# Designing a Minibinder Against 2-Hydroxy-3-oxopropionate Reductase

The target was 2-hydroxy-3-oxopropionate reductase, an enzyme that uses a nicotinamide cofactor to reduce its substrate to glycerate. The sequence used may represent a single domain.

Target sequence: MTEGPVGVVGLGLTGTAISERLLQRGYAVRVWNRTPSKAEPLIERGAEWSDDPGASCERVVISLFSSDAVAEIVARMNATLRPGQYLIDTTTGVPEHSVSMGQRLAARGVNYLDAPISGSSEQIRQGEAVVMVGGEKAAFEACADLWPVLGKRVFHTGRCGSAAKMKLVTNLVLGLNRAALAEGLAFAELIGVDPAEALNVLKDSPASSRTMDTKGHKMITGDYSVQAKLSQHLKDVCMMLEAAKSAGRPLPLTDTHRQLLERAVAAGLGEMDNSSIVEVLRGTTAE

The site was a largely helical surface. Its helices offered small and nonpolar residues (Ala69, Ala71, Ile73, Val74, Ala75, Met101) among charged ones (Asp68, Glu72, Arg76, Arg104), while nearby loops contributed Asn33, Arg34, Thr35 and Phe65.

The binder was a 65-residue minibinder with three helices.

Starting binder sequence: SPDEGLTSEQKLKKHWPAFSEHLIEIVGMTKQRIADLYRDDPDFFFWVLERWVVRYNNGTLEPLD

Predicted complex (target, then binder):
């Protein structure tokens, strides 16, 4: 690796996994997080703390909770960003915010790429994630070394914002697959079928999905240790519904899913793994 | 809403103590960097303010990490 250091801003589950993956692949990594103690394990593995990765890194990966958080971090770096840099935003964000951010940064010669990642933090560490990238072709190509580090497959989806849109599409289907599995297992319990046996049959049937491999066991055992927070998926589902409303079309399955997720959050499951939605389906309530 | 009818400048005047505290304590900006943002990119500064005001008024401010 002959490139300069790569900055990583935001050290939640995804940002930490990205940083570990980059370190494993021999990159010099400079990290920042609002809670500095979150950086300590990465520093022990060879990362360097930076108060402002935008000041010293030509390429800065951003991994935050929301598009609003991304805007605040870009505001924080505003004085030190300079022409020729790349901001690679892996946050699952609002597509319109990505377009606006890309235009603002382009006006000052800074490249912005919306690069959401499909995969858990564990899948990122294993190099099994999928990366979708929106932005100028030249900027995408200038970061060609990074995409295989971040994932097994990479798709350049088009202009800035296009990857954020594609992420909503893939995340919609993924979330419905998870909800369908949860209801199927709850239904098995209801009618006297062993849910572990049901899961095995489902995995070998035409109903099979990757979600059964990643979430089925967690639902069976009640192990809701976080791979991806349920509250984060609710936020994503709200973004899907807003996008559909703006385009004049309803998403009836997704709207039902939103209602289930809202009940899960009200029941205290928001900070648990999103597989915990099965608890709402087990606790049958009138709708 | 509590800010209905206010211009962006009026919202800034009204909310400056809480907004500046957020930028300093939560986002981690220095006072100099806040001043630089306002001077060098006022449209972006006000865009950030407007989004913050919505979240502040709704009680939905989120942590950055």
């Amino acid at each position: 690796m002959t490139e300069g250091p790569v900055g990583v801003v935001g050290l939640g589950l995804t940002g930490t996994a990205i940083s570990e993956r980059l370190l494993q692949r021999g990159y010099a990594v400079r990290v920042w997080n609002r809670t500095p103690s979150k950086a300590e394990p990465l520093i022990e593995r060879g990362a360097e703390w930076s108060d402002d990765p935008g000041a010293s890194c030509e390429r800065v990966v951003i991994s935050l909770f929301s598009s609003d958080a991304v805007a605040e971090i870009v505001a924080r770096m505003n004085a030190t960003l300079r022409p020729g840099q790349y901001l690679i935003d892996t946050t699952t964000g609002v597509p319109e915010h990505s377009v606006s951010m890309g235009q603002r940064l382009a006006a000052r010669g800074v490249n912005y790429l919306d690069a959401p990642i499909s995969g858990s933090s564990e899948q990122i560490r294993q190099g099994e994630a999928v990366v979708m990238v929106g932005g100028e072709k030249a900027a995408f190509e200038a970061c060609a070394d990074l995409w295989p580090v971040l994932g097994k497959r990479v798709f350049h989806t088009g202009r800035c914002g296009s990857a954020a849109k594609m992420k909503l599409v893939t995340n919609l289907v993924l979330g419905l697959n998870r909800a369908a599995l949860a209801e199927g297992l709850a239904f098995a319990e209801l009618i006297g079928v062993d849910p572990a046996e049901a899961l095995n049959v489902l995995k070998d049937s035409p109903a099979s999905s990757r979600t059964m491999d990643t979430k089925g066991h967690k639902m069976i055992t009640g192990d809701y240790s976080v791979q991806a927070k349920l509250s984060q998926h609710l936020k994503d589902v709200c973004m899907m519904l807003e996008a559909a409303k703006s385009a004049g079309r309803p998403l009836p399955l997704t709207d039902t899913h939103r209602q289930l997720l809202e009940r899960a959050v009200a029941a205290g499951l928001g900070e648990m793994d999103n597989s915990s939605i099965v608890e709402v389906l087990r606790g049958t309530t009138a709708e | 809403s509590p800010d209905e009818g206010l211009t962006s400048e009026q919202k800034l005047k009204k909310h400056w103590p809480a907004f500046s505290e957020h930028l300093i304590e939560i986002v981690g900006m220095t006072k100099q960097r806040i001043a630089d943002l306002y001077r060098d990119d006022p449209d972006f500064f006000f865009w950030v303010l407007e989004r913050w005001v919505v979240r502040y008024n709704n009680g939905t401010l989120e942590p950055l990490d």

In the starting model, binder Phe44 and Trp47, on the third helix, packed against the nonpolar part of the site. Binder Arg55 paired with target Asp68 and Glu72, and the C-terminal loop lay near target Arg34. All structures and outcomes described here were computed; no binding was measured. Each trial was compared with the parent sequence, meaning the best design so far.

## 1. Alanine in place of Val27

As a result of placing alanine at Val27, affinity was predicted to decrease sharply, and the parent sequence was kept. Val27, at the end of the binder's first helix, had packed on target Glu72 and Arg76, and its backbone had hydrogen-bonded to Arg76. The alanine variant gave no reliable placement, so its contacts could not be read. Alanine's smaller side chain probably left too little nonpolar surface here.

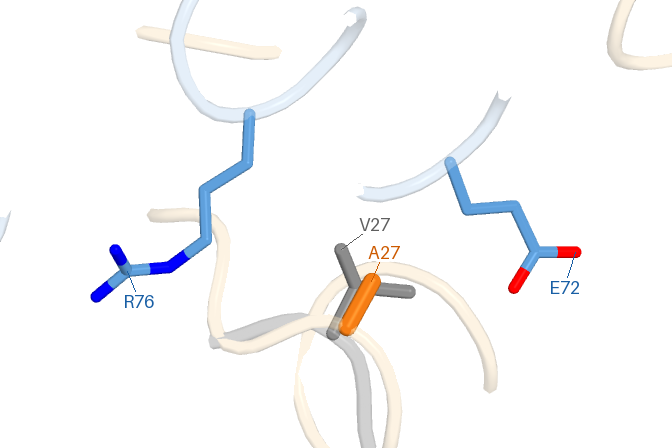
Alanine in place of Val27, with the old side chain gray, the new one orange, and target residues Glu72 and Arg76 blue. The close-ups each come from a single predicted structure, whose polar contacts are dashed; only those that persist from model to model count as bonds in the text.

## 2. Glutamate in place of Arg33

With glutamate in place of Arg33, the variant's engagement with the target likely intensified, and the substitution was carried forward. Arg33, on the second helix, had formed a salt bridge with target Asp52 and a side-chain hydrogen bond to the backbone of Arg76. Glutamate held no steady contact, and binder Trp47 lost its packing on Arg104. The contacts therefore do not account for the gain; removing a positive charge near target Arg76 may have helped.

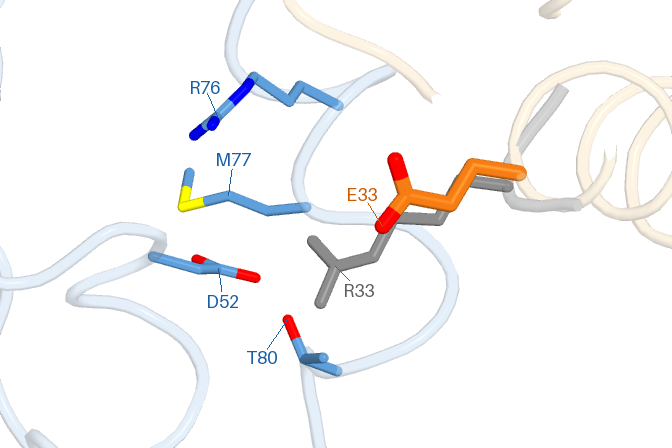
Glutamate in place of Arg33, shown with target residues Asp52, Arg76, Met77 and Thr80.

## 3. Leucine in place of Arg51

Leucine in place of Arg51 gave what was likely a better binder than the parent sequence, and it was adopted. On the third helix, Arg51 had formed a salt bridge with target Asp68; leucine packed on His97 instead. Elsewhere, the backbone of binder Asp43 hydrogen-bonded to Arg104, Trp47 packed on Arg104, and Val48 packed on Ala71. A nonpolar side chain may suit this patch better than a charged one, particularly as binder Arg55 still paired with Asp68.

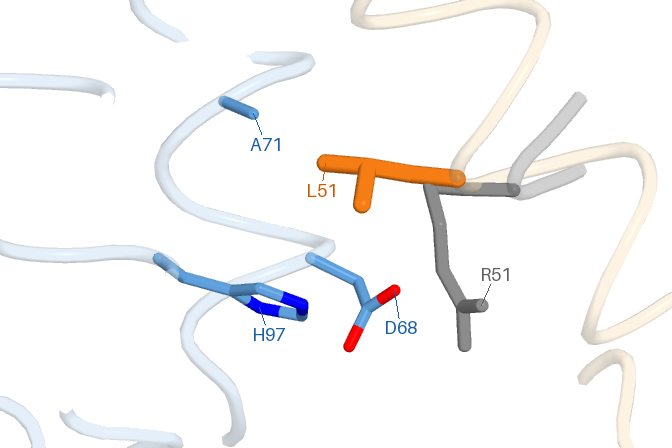
Leucine in place of Arg51, shown with target residues Asp68, Ala71 and His97.

## 4. Threonine in place of Trp52

For the variant with threonine in place of Trp52, predicted affinity decreased greatly relative to the parent sequence, which was retained. Trp52, on the third helix, had made only slight contact with target Glu72, and the variant yielded no dependable pose. So small a contact cannot explain so large a loss. Threonine is smaller and not aromatic, and the missing bulk may have mattered within the binder itself.

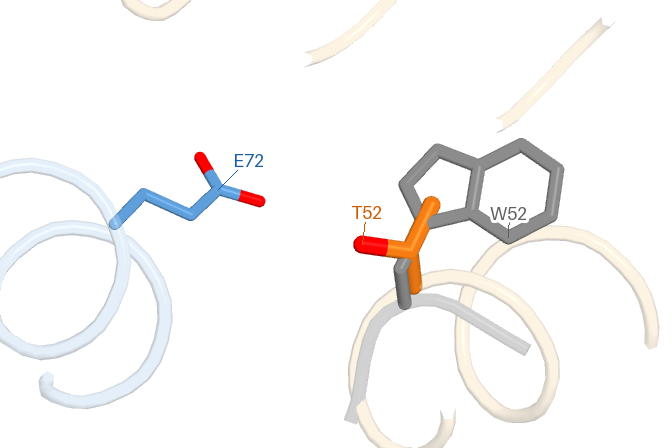
Threonine in place of Trp52, laid onto the earlier design's pose, with target residue Glu72.

## 5. Isoleucine in place of Leu64

As a result of placing isoleucine at Leu64, affinity was predicted to hold about level, and the substitution was not carried forward. This residue sits in the binder's C-terminal loop. In the parent model Leu64 had no steady contact, whereas isoleucine packed on target Leu64, Ala69 and Ile73. The two side chains are equally nonpolar and similar in size, which may be why the added contacts brought no clear gain.

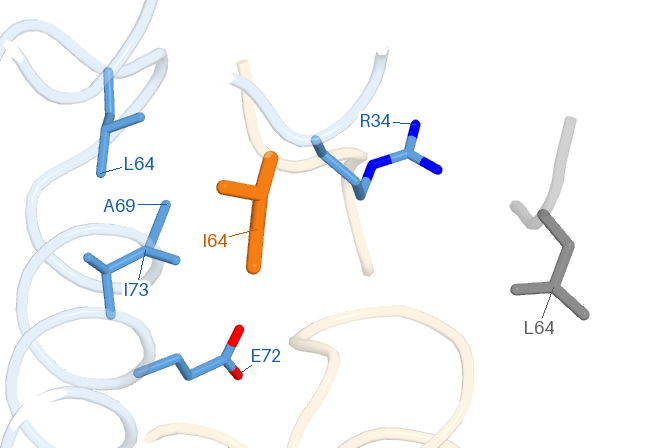
Isoleucine in place of binder Leu64, with the old binder laid onto the new pose and target residues Arg34, Leu64, Ala69, Glu72 and Ile73.

## 6. Glutamate in place of Asp65

With glutamate in place of Asp65, the variant's engagement with the target likely remained steady, and the parent sequence stood. Asp65, the binder's last residue, had held no steady contact. Glutamate hydrogen-bonded to target Asn33 and Thr35, packed on Asn33, and formed a salt bridge with Lys38; its backbone also hydrogen-bonded to that of target Phe65. Both residues are acidic, so the charge was unchanged, and polar contacts at the chain's end may add little.

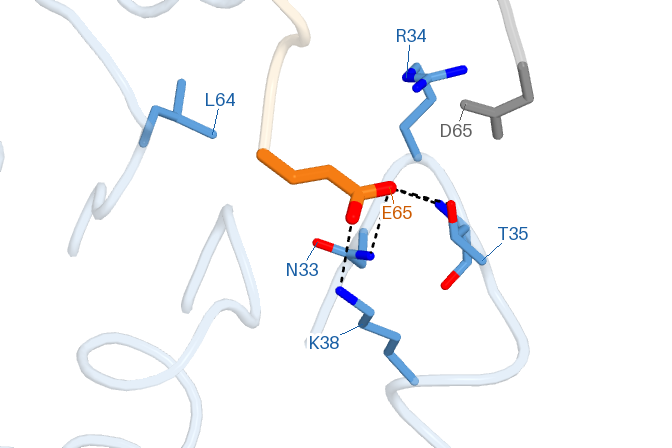
Glutamate in place of Asp65, with the old binder laid onto the new pose and target residues Asn33, Arg34, Thr35, Lys38 and Leu64.

## 7. Phenylalanine in place of Met29, glutamine in place of Glu33, and isoleucine in place of Leu64

Together, these three substitutions made what was likely a better binder than the parent sequence, and all were carried forward. Phe29, in the loop after the first helix, packed on target Ala75 and Arg76 just as Met29 had. Gln33 grazed Arg76, where Glu33 had held no steady contact. Ile64 packed on Arg34, Ala69 and Ile73. Binder Phe44 gained packing on Asn78 and Asp65 a salt bridge with Arg34, while Val27 lost packing on Arg76 and Val48 on Ala71.

Isoleucine alone had made little difference in this same parent, so the gain probably came from the other two substitutions or from the combination. The trial cannot separate them.

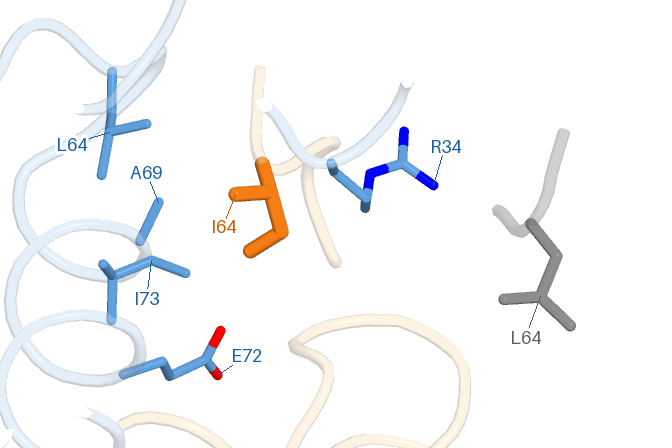
Isoleucine in place of binder Leu64, with the old binder laid onto the new pose and target residues Arg34, Leu64, Ala69, Glu72 and Ile73.

## 8. Leucine in place of Val27

For the variant with leucine in place of Val27, predicted affinity decreased relative to the parent sequence, which was kept. Leucine still packed on target Glu72, added Ile73, and preserved the backbone hydrogen bond to Arg76. Around it, Gly28 gained a backbone hydrogen bond to Arg76, Asp41 a salt bridge with Arg104, and Val48 packing on Glu72. Lost were the Asp43 backbone hydrogen bond to Arg104 and the packing of Leu51 on His97. The larger side chain may have disturbed the fit of its neighbors.

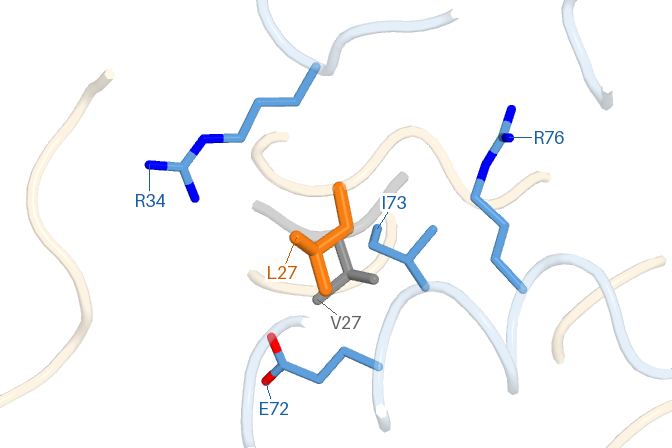
Leucine in place of Val27, shown with target residues Arg34, Glu72, Ile73 and Arg76.

## 9. Glutamate in place of Gln33, histidine in place of Arg55, and glutamine in place of Pro63

As a result of these three substitutions, affinity was predicted to decrease sharply, and none was kept. Glu33 gained a salt bridge with target Arg76. His55, on the third helix, still packed on Asp68 but lost the salt bridges that Arg55 had made with Asp68 and Glu72. Gln63, like Pro63, only brushed Arg34 and Phe65. Elsewhere, Gly28 gained a backbone hydrogen bond to Arg76 and Val48 packed on Glu72, but Asp43 lost its backbone hydrogen bond to Arg104. The missing salt bridges offer a plausible reason, though the trial does not isolate it.

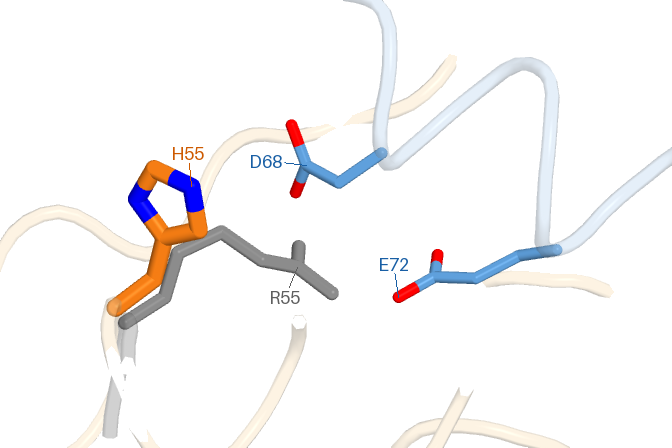
Histidine in place of Arg55, shown with target residues Asp68 and Glu72.

## 10. Leucine in place of Gln33

With leucine in place of Gln33, the variant's engagement with the target likely faded markedly, and the parent sequence was retained. Both side chains made only slight contact with target Arg76, so the contacts do not explain the size of the loss. Leucine cannot hydrogen-bond through its side chain, and a polar residue may be better suited beside the charged arginine.

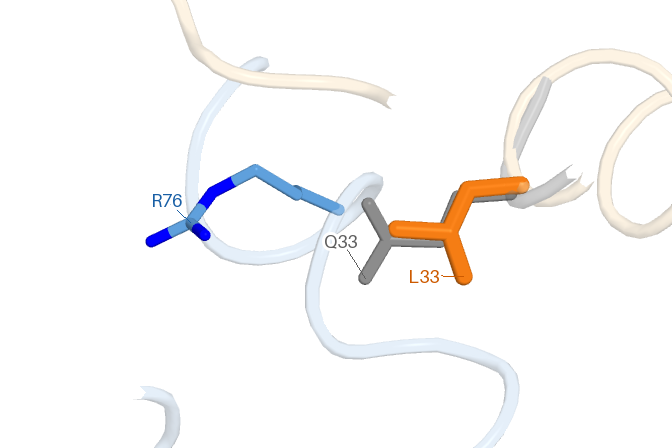
Leucine in place of Gln33, shown with target residue Arg76.

## 11. Asparagine in place of Leu37, isoleucine in place of Leu51, and phenylalanine in place of Trp52

The triple variant was likely a much poorer binder than the parent sequence, and it was set aside. On the second helix, Leu37 had packed on target Asn78; Asn37 instead packed on Ala75 and hydrogen-bonded to its backbone. Ile51 packed on Asp68 rather than His97, and Phe52 held no steady contact. Gly28 gained a backbone hydrogen bond to Arg76, and Asp41 a hydrogen bond to Asn78 and a salt bridge with Arg108. Phe44 lost its packing on Asn78, and Asp65 its salt bridge with Arg34. Replacing nonpolar Leu37 with a polar residue may have contributed, but the three effects cannot be separated.

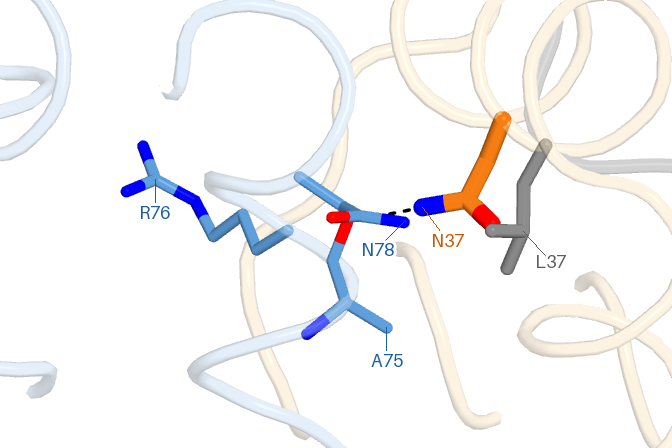
Asparagine in place of Leu37, shown with target residues Ala75, Arg76 and Asn78.

## 12. Tyrosine in place of Phe29, leucine in place of Val48, and glutamate in place of Arg55

For this triple variant, predicted affinity decreased greatly relative to the parent sequence, which remained in place. Phe29 had packed on target Ala75 and Arg76, Val48 had lightly touched Ala71, Glu72 and Ala75, and Arg55 had paired with Asp68 and Glu72. No trustworthy pose emerged for the variant. Glutamate at position 55 would put a negative charge near two acidic target residues, a likely but unisolated cause.

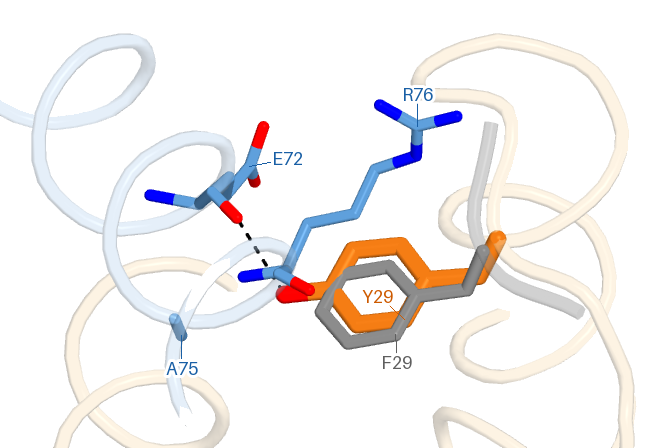
Tyrosine in place of Phe29, shown with target residues Glu72, Ala75 and Arg76.

## 13. Leucine in place of Phe29, leucine in place of Phe44, and aspartate in place of Glu62

As a result of these substitutions, affinity was predicted to decrease sharply, and the parent sequence was kept. Leu29 packed on target Arg76 but no longer on Ala75. Leu44 kept Val74, Ala75 and Asn78 but lost Met101 and Arg104. Asp62 gave up Glu62's packing on Phe65 for faint contact with Ser66 and Ala69. Val48 gained packing on Ala71, and Leu51 exchanged His97 for Asp68. Two aromatic side chains were lost at once, which may explain the reduced packing, but no single substitution can be blamed.

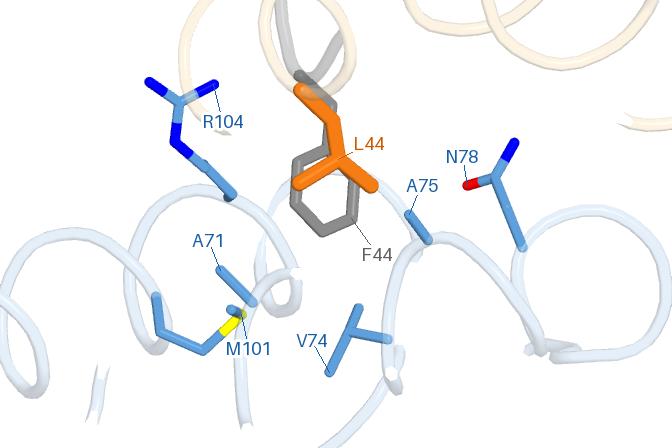
Leucine in place of Phe44, shown with target residues Ala71, Val74, Ala75, Asn78, Met101 and Arg104.

## 14. Asparagine in place of Asp65

With asparagine in place of Asp65, the variant's engagement with the target likely remained steady, and the substitution was not adopted. Asp65 had formed a salt bridge with target Arg34 and a hydrogen bond to Thr35; uncharged asparagine only grazed Arg34. These terminal contacts probably contributed little to the predicted affinity.

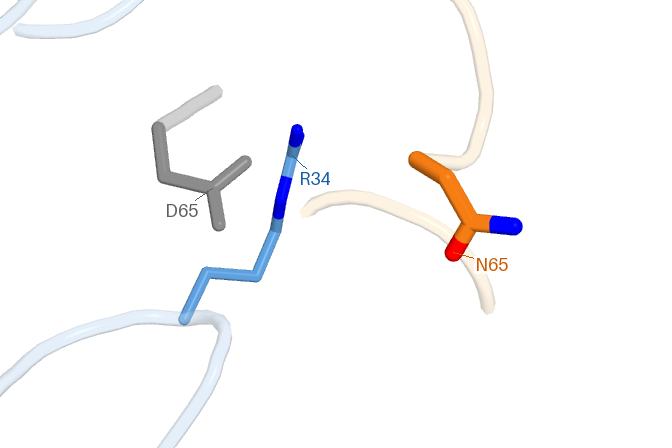
Asparagine in place of Asp65, with the old binder laid onto the new pose and target residue Arg34.

## 15. Arginine in place of Asp41

Arginine in place of Asp41 gave what was likely a much poorer binder than the parent sequence, and it was rejected. Asp41, in the loop before the third helix, had lightly touched target Asn78. Arginine came close to Arg108, a residue of like charge. Gly28 gained a backbone hydrogen bond to Arg76, Trp47 a hydrogen bond to Ser100, and Val48 packing on Ala71, but His22 lost its packing on Glu72 and Phe44 on Asn78. Charge repulsion is the likely reason.

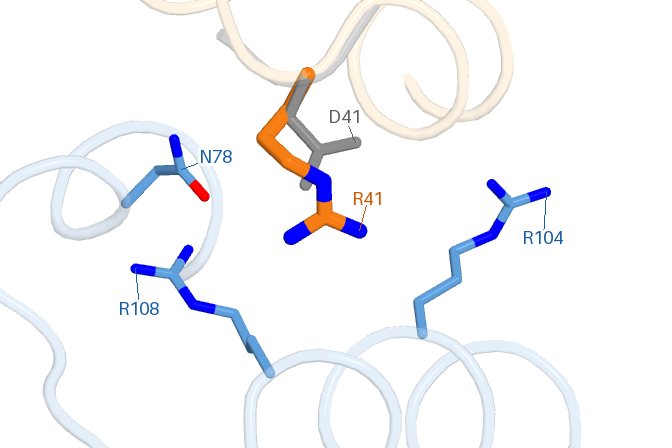
Arginine in place of Asp41, shown with target residues Asn78, Arg104 and Arg108.

## 16. Phenylalanine in place of Trp52

For the variant with phenylalanine in place of Trp52, predicted affinity matched that of the parent sequence, which was retained. Trp52's slight contact with target Glu72 disappeared, as did the salt bridge between binder Asp65 and target Arg34. Phenylalanine is still large and aromatic, which may be what this position needs.

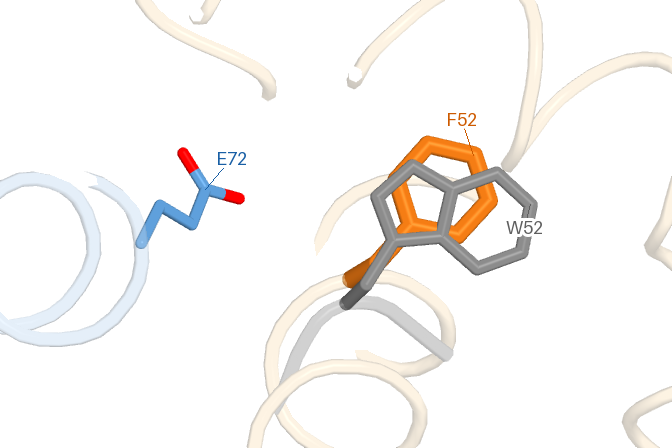
Phenylalanine in place of Trp52, shown with target residue Glu72.

## The final design

The best design was the parent sequence established in Trial 7. It differed from the start by Phe29, Gln33, Leu51 and Ile64, and was predicted to bind far better.

Final binder sequence: SPDEGLTSEQKLKKHWPAFSEHLIEIVGFTKQQIADLYRDDPDFFFWVLELWVVRYNNGTLEPID

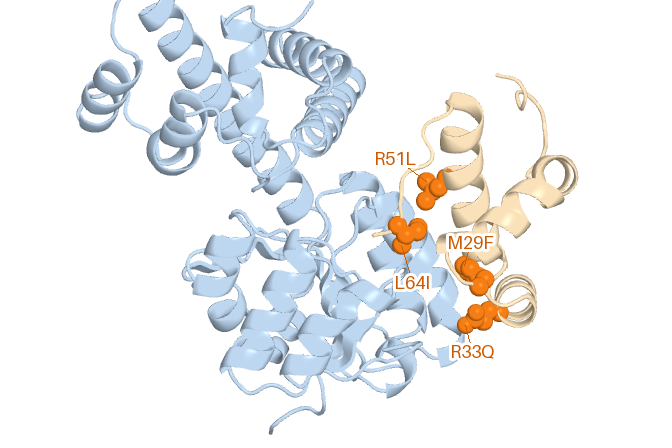
The whole final complex, with the target pale blue, the binder pale orange, and side chains that differ from the start as orange spheres.

## What this target wants from a binder

The predictions favor a nonpolar, largely aromatic core on the binder's third helix. Phe44 and Trp47 covered the surface from Ala71 to Arg104, and Leu51 packed on His97, where leucine outperformed arginine. Aromatic bulk also appears useful at position 52, since phenylalanine was tolerated and threonine was not, despite little target contact.

Position 27 favored valine: alanine and leucine both fared worse, suggesting a narrow size limit. At position 33, glutamate improved on arginine and glutamine belonged to the best design, while leucine was strongly disfavored. An uncharged polar residue is the safest reading, although glutamate and glutamine were never compared alone.

Charge should complement the target. Arg55 faced Asp68 and Glu72, and both trials that replaced it did badly, though always alongside other changes. Positive charge at position 41, near Arg108, is best avoided. Phe29, Leu37 and Phe44 also seem worth keeping, with the same caution about combined substitutions. The C-terminal end was more forgiving: position 64 accepted leucine or isoleucine, and position 65 accepted aspartate, glutamate or asparagine, with little predicted change. Extra contacts there were a poor guide to improvement.